Fitting a nanobody to Immunity protein 8

How does a binder cover exposed aromatic and aliphatic side chains while satisfying the polar groups between them? This site on Immunity protein 8, from Paenibacillaceae, mixes both across helices, strands and loops. Burying greasy surface is favorable, but a polar group stripped of water needs a new partner. Every structure and binding outcome here is a computed prediction, not a measurement.

The target sequence is: MLIHKKEDYILIKPSLKFLGVAFPPDSDDDFWVVLSAEIGEEGSKGVDVFYFNLTTPKRLMYVLQNQKAVFKRGLIIVDKYDYETAKKIIQDIILECKGETWHEVRSNIMKYCMSEYGD

The starting nanobody, our first lead, is: EVQLVESGGGLVQPGGSLRLSCAASGFTISDNYIIGWVRRAPGKGEELVAYILPEFLQTWYADSVKGRFTISADISKNTAYLQMNSLRVEDTAVYYCARQPAGHAYRLRFDYWGQGTLVTVSS

Numbering is sequential along each chain and follows no antibody scheme. Mutations are always in the binder, and each variant is made from the current lead and compared with it.

Q: Binder G103, in CDR3, only grazes target V34, S36 and Y51. How does G103Y look for binding?

A: Unremarkable, with predicted binding about the same. The tyrosine lies against target Y51 and E116, and its backbone hydrogen-bonds to target S36. Binder N32 also engages target Y51. These added contacts bring no clear benefit, and the starting design remains the current lead.

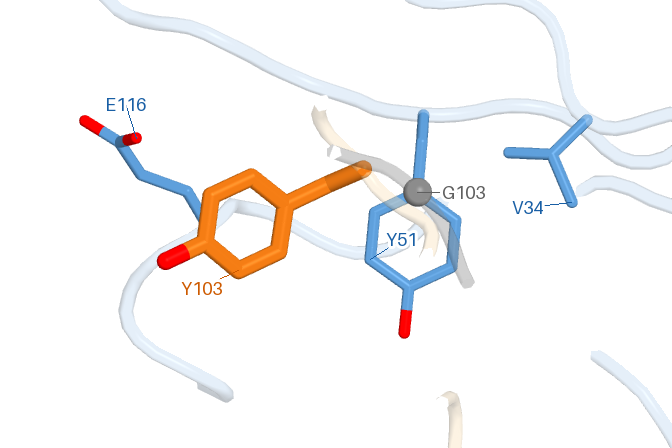
G103Y is shown with target V34, Y51 and E116, with the old residue in gray, the new one in orange and the target's residues in blue. Throughout, dashed lines are the polar contacts of just the one model drawn; only those that persist from model to model count as bonds in the text.

Q: Binder I34 brushes target F23, while binder Y51 rests on F23 and hydrogen-bonds to its backbone. Binder E55 makes a salt bridge with target K72 and a backbone hydrogen bond to target Q67. Does I34Y+Y51L+E55M bind better or worse than the current lead?

A: Neither; the prediction is about the same, and the variant is set aside. Binder Y34 and L51 both contact target F23, and M55 keeps the backbone bond but loses the salt bridge. Hydrogen bonds gained elsewhere, to target R59 and S36, may offset the lost polar contacts.

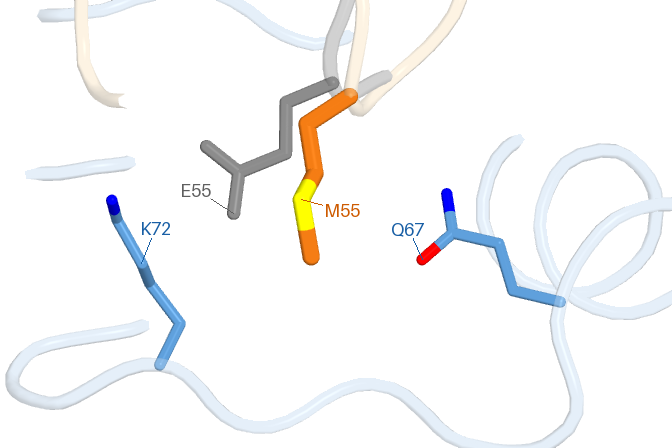
E55M is shown beside target Q67 and K72.

Q: Binder F56, in CDR2, nestles against target W32, V63 and K72, with a backbone hydrogen bond to target R59. How would you describe the impact of F56L?

A: Strongly negative, by prediction, so F56 stays. No reliable bound arrangement emerges, leaving no new contacts to inspect. Leucine is hydrophobic too, which suggests that the ring's size or flat face matters.

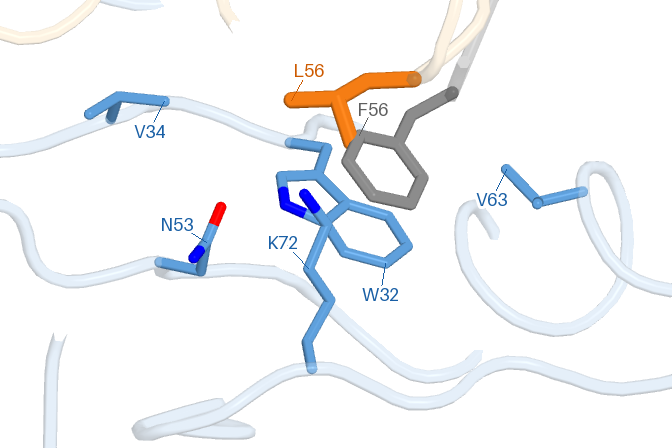
F56L is shown among target W32, V34, N53, V63 and K72.

Q: F56I replaces that same ring, beside target W32, V63 and K72, with a beta-branched side chain. Would it count as affinity maturation?

A: No, it sharply erodes predicted affinity and is dropped. Again the binder cannot be placed with confidence. Both aliphatic replacements probably lack the broad surface that phenylalanine offers target W32.

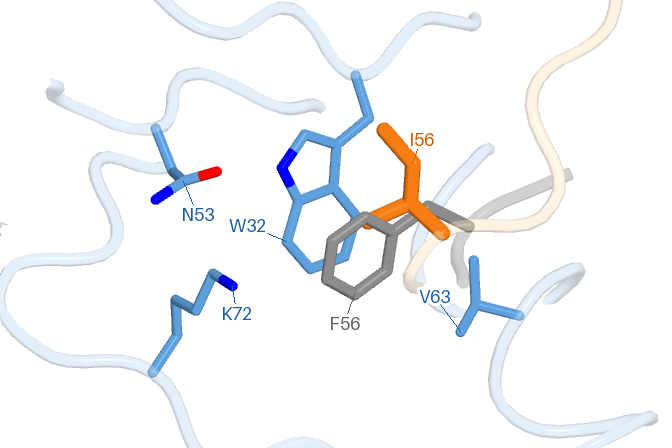
F56I is shown with target W32, N53, V63 and K72.

Q: In CDR3, binder Q100 skims target A22 and F23, G103 skims target V34, S36 and Y51, and A105 skims target A22 and S36. Does Q100I+G103Y+A105L hurt binding?

A: No, modelled binding is essentially unchanged, and the current lead stands. Binder Y103 meets target Y51 and E116, L105 reaches target V34, and I100 has no lasting contact. Binder R107 gains a salt bridge with target E38, but binder F56 leaves target V63, so gains and losses may cancel.

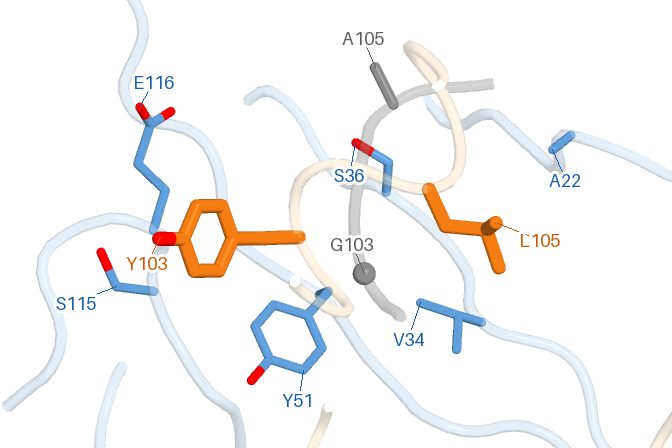
G103Y+A105L is shown with target A22, V34, S36, Y51 and E116.

Q: Binder N32 hydrogen-bonds to target K72, the salt-bridge partner of binder E55. Binder L57 leans on target Y62 and N66. Does N32S+E55A+L57I hold onto the target as well as before?

A: No, it is predicted to hold on less well and is discarded. The complex is too uncertain to read. Shortening both partners of target K72 could be responsible, as could the altered branching at binder position 57.

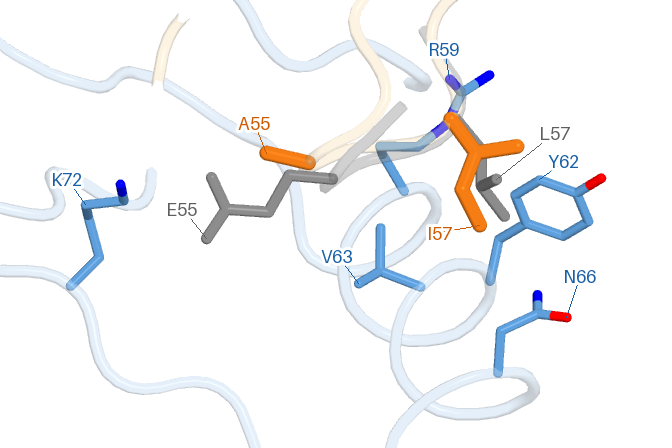
E55A+L57I is shown near target R59, Y62, V63, N66 and K72.

Q: Binder G103 lightly contacts target V34, S36 and Y51, H104 grazes target A22 and Y51, and R109 has no regular partner on the target. How does G103Y+H104R+R109K look?

A: Promising: predicted binding improves, and this becomes the current lead. Binder Y103 sits against target Y51 and E116, with hydrogen bonds to target S36 and the E116 backbone. R104 only brushes target S36, and K109 stays unengaged. Binder N32, Q58 and Y106 also gain contacts. Since G103Y alone is neutral, the benefit probably requires at least one of its companions.

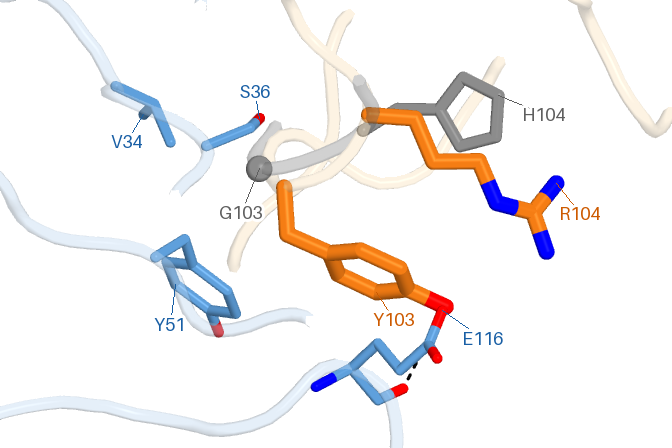
G103Y+H104R is shown with target V34, S36, Y51 and E116.

Q: Binder F56 and Q58 both contact target W32 and R59, with Q58 hydrogen-bonding to the W32 backbone. Binder A105 skims target A22, V34 and S36. If you were to order F56N+Q58N+A105V, should you expect better or worse binding?

A: Much worse; computed binding drops steeply, no dependable complex emerges, and the variant is rejected. Losing the ring at 56 could suffice, judging from the single mutations, although the shorter N58 may also miss its partners.

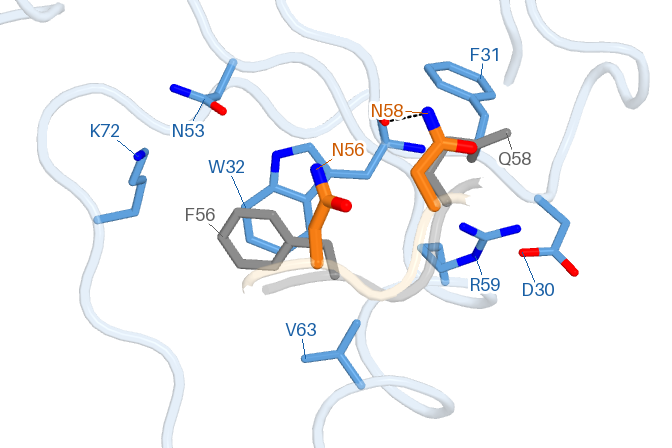
F56N+Q58N is shown among target F31, W32, R59, V63 and K72.

Q: In the current lead, binder L57 rests against target Y62, and its backbone hydrogen-bonds to target R59. What is the impact of L57F?

A: Positive, most likely: predicted binding improves, and L57F joins the current lead. Phenylalanine keeps the backbone bond and spans target Y62, V63 and N66. The larger ring plausibly covers this helical surface more fully than leucine.

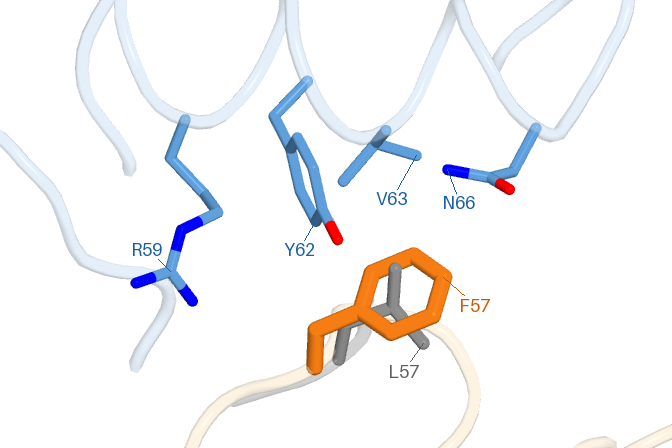
L57F is shown beside target R59, Y62, V63 and N66.

Q: Binder A102 just reaches target V34. Would A102M be an affinity-maturing change?

A: No, predicted affinity stays flat, so alanine remains. Methionine settles onto target V34, and binder Y103 gains a hydrogen bond to target N53. The cost of ordering a flexible side chain may use up the benefit.

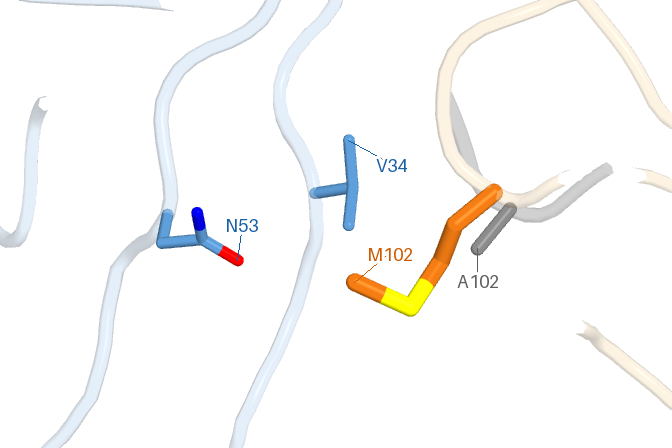
A102M is shown with target V34 and N53.

Q: Binder Q100 now makes no persistent contact with the target. Does Q100V hurt binding?

A: No, it is predicted to help, and it enters the current lead. Valine makes no persistent contact either, so direct contacts do not explain the gain. Elsewhere, binder Y51 meets target A22, binder K66 forms a salt bridge with target D26, and binder N32 switches its hydrogen bond from target K72 to target Y51. Valine may act indirectly by shaping CDR3.

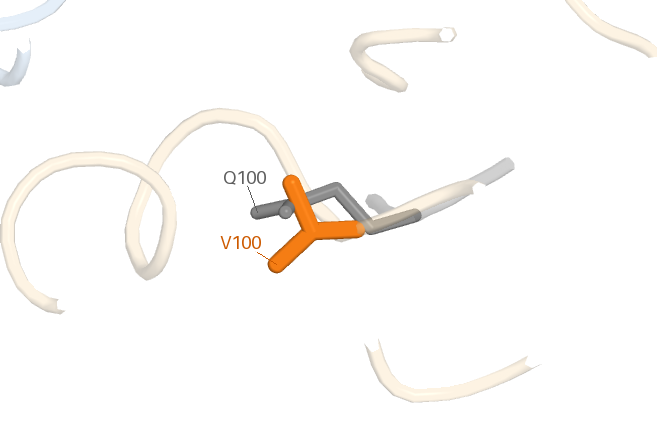
Q100V is shown with no target residue close enough to draw.

Q: Binder L53 grazes target W32 and V34, F57 covers target Y62, V63 and N66, and V100 has no stable target contact. Does L53Y+F57L+V100A hold on as well as the current lead?

A: No, its modelled hold is far weaker, and it is not kept. Binder Y53 only brushes target W32, and A100 stays unengaged. Both L57 and F56 of the binder now miss target V63, and binder Q58 leaves target F31. Looser CDR2 packing is a likely cause, though no single mutation can be blamed.

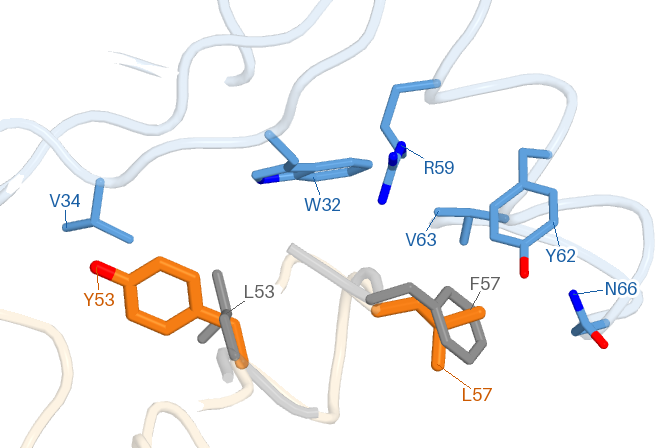
L53Y+F57L is shown with target W32, V34, Y62, V63 and N66.

Q: Binder E55 pairs with target K72, A102 now sits against target V34, and L108 lies on target F23. How does E55D+A102I+L108M look?

A: Poor; predicted binding deteriorates greatly, and the current lead stays. Binder D55 loses the salt bridge, I102 still contacts target V34, and M108 leaves target F23 to graze A22. The earlier variant containing E55M tolerates losing that bridge, so the other changes may well contribute.

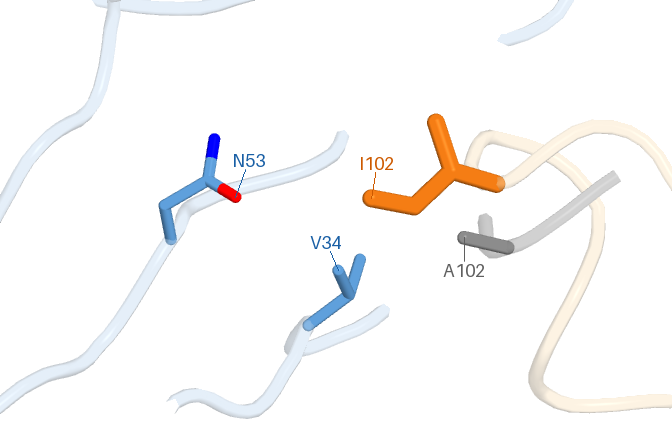
A102I is shown beside target V34 and N53.

Q: Binder F57 spans target Y62, V63 and N66, R104 brushes target S36, and K109 has no consistent partner. Would F57L+R104D+K109R bind better or worse?

A: Worse; computed binding drops, and the variant is set aside. Binder L57 keeps target Y62 and the bond to R59 but gives up V63 and N66, while contacts at 104 and 109 are unchanged. Undoing L57F probably costs something, and the charge reversal at 104 may too.

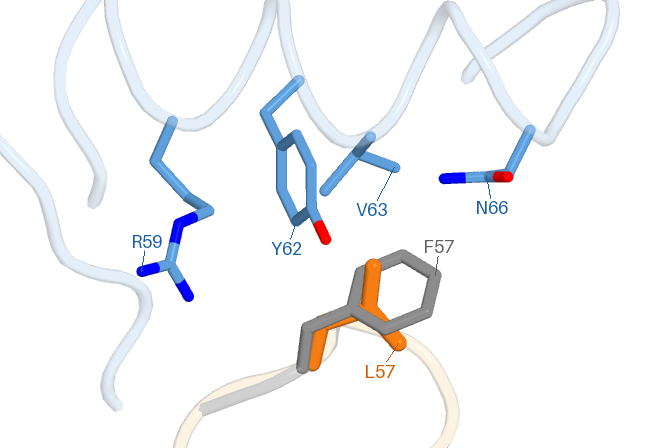
F57L is shown with target R59, Y62, V63 and N66.

Q: Binder L53 lightly touches target W32 and V34, as R104 does target S36 and R107 does target E38, V49 and E116. How would you describe the impact of L53I+R104G+R107L?

A: Strongly negative, by prediction, so none is retained. Binder I53 grazes target W32, the G104 backbone hydrogen-bonds to target Y51, and L107 disengages. Binder A102 also loses target V34. Removing two arginines may weaken attraction to target E38 and E116, and glycine may loosen the loop, but these effects cannot be separated.

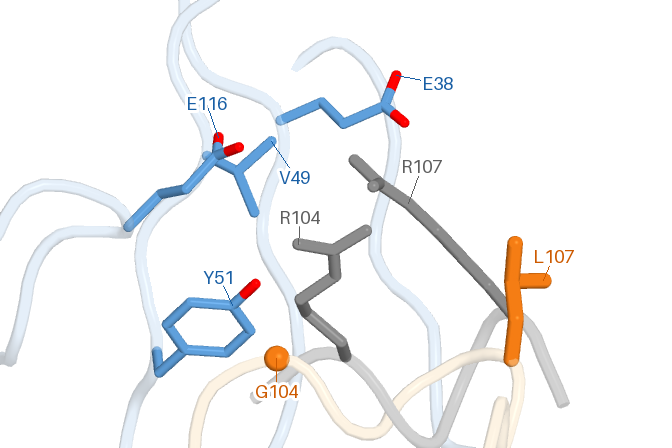
R104G+R107L is shown with target E38, V49, Y51 and E116.

The best design overall carries L57F+Q100V+G103Y+H104R+R109K. It is predicted to bind far better than the start, with a confidently modelled interface.

Its sequence is: EVQLVESGGGLVQPGGSLRLSCAASGFTISDNYIIGWVRRAPGKGEELVAYILPEFFQTWYADSVKGRFTISADISKNTAYLQMNSLRVEDTAVYYCARVPAYRAYRLKFDYWGQGTLVTVSS

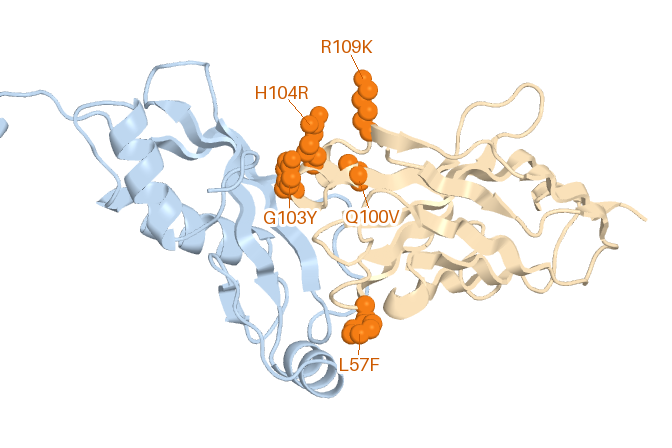
The whole final complex is shown with the target in pale blue, the binder in pale orange and the side chains that differ from the start as orange spheres.

So what does this target want? The predictions favor an aromatic CDR2, with binder F56 against target W32, V63 and K72, and binder F57 across target Y62, V63 and N66. Beside them, binder Q58 hydrogen-bonds to target W32 and R59, and binder E55 pairs with target K72. Binder L48, Y51, W60 and L108 supply hydrophobic cover for target F23.

In CDR3, the predictions favor valine at 100 and Y103 in the company of R104 and K109. Alanine suffices at 102, and binder Y106 spreads over target F18, G20, V21, S36 and E38. They argue most clearly against aliphatic replacements for the rings at 56 and 57. More tentatively, since the evidence comes from combined mutations, they discourage replacing binder L53 or L108 or removing the arginines at 104 and 107. Extra contacts alone do not guarantee better predicted binding.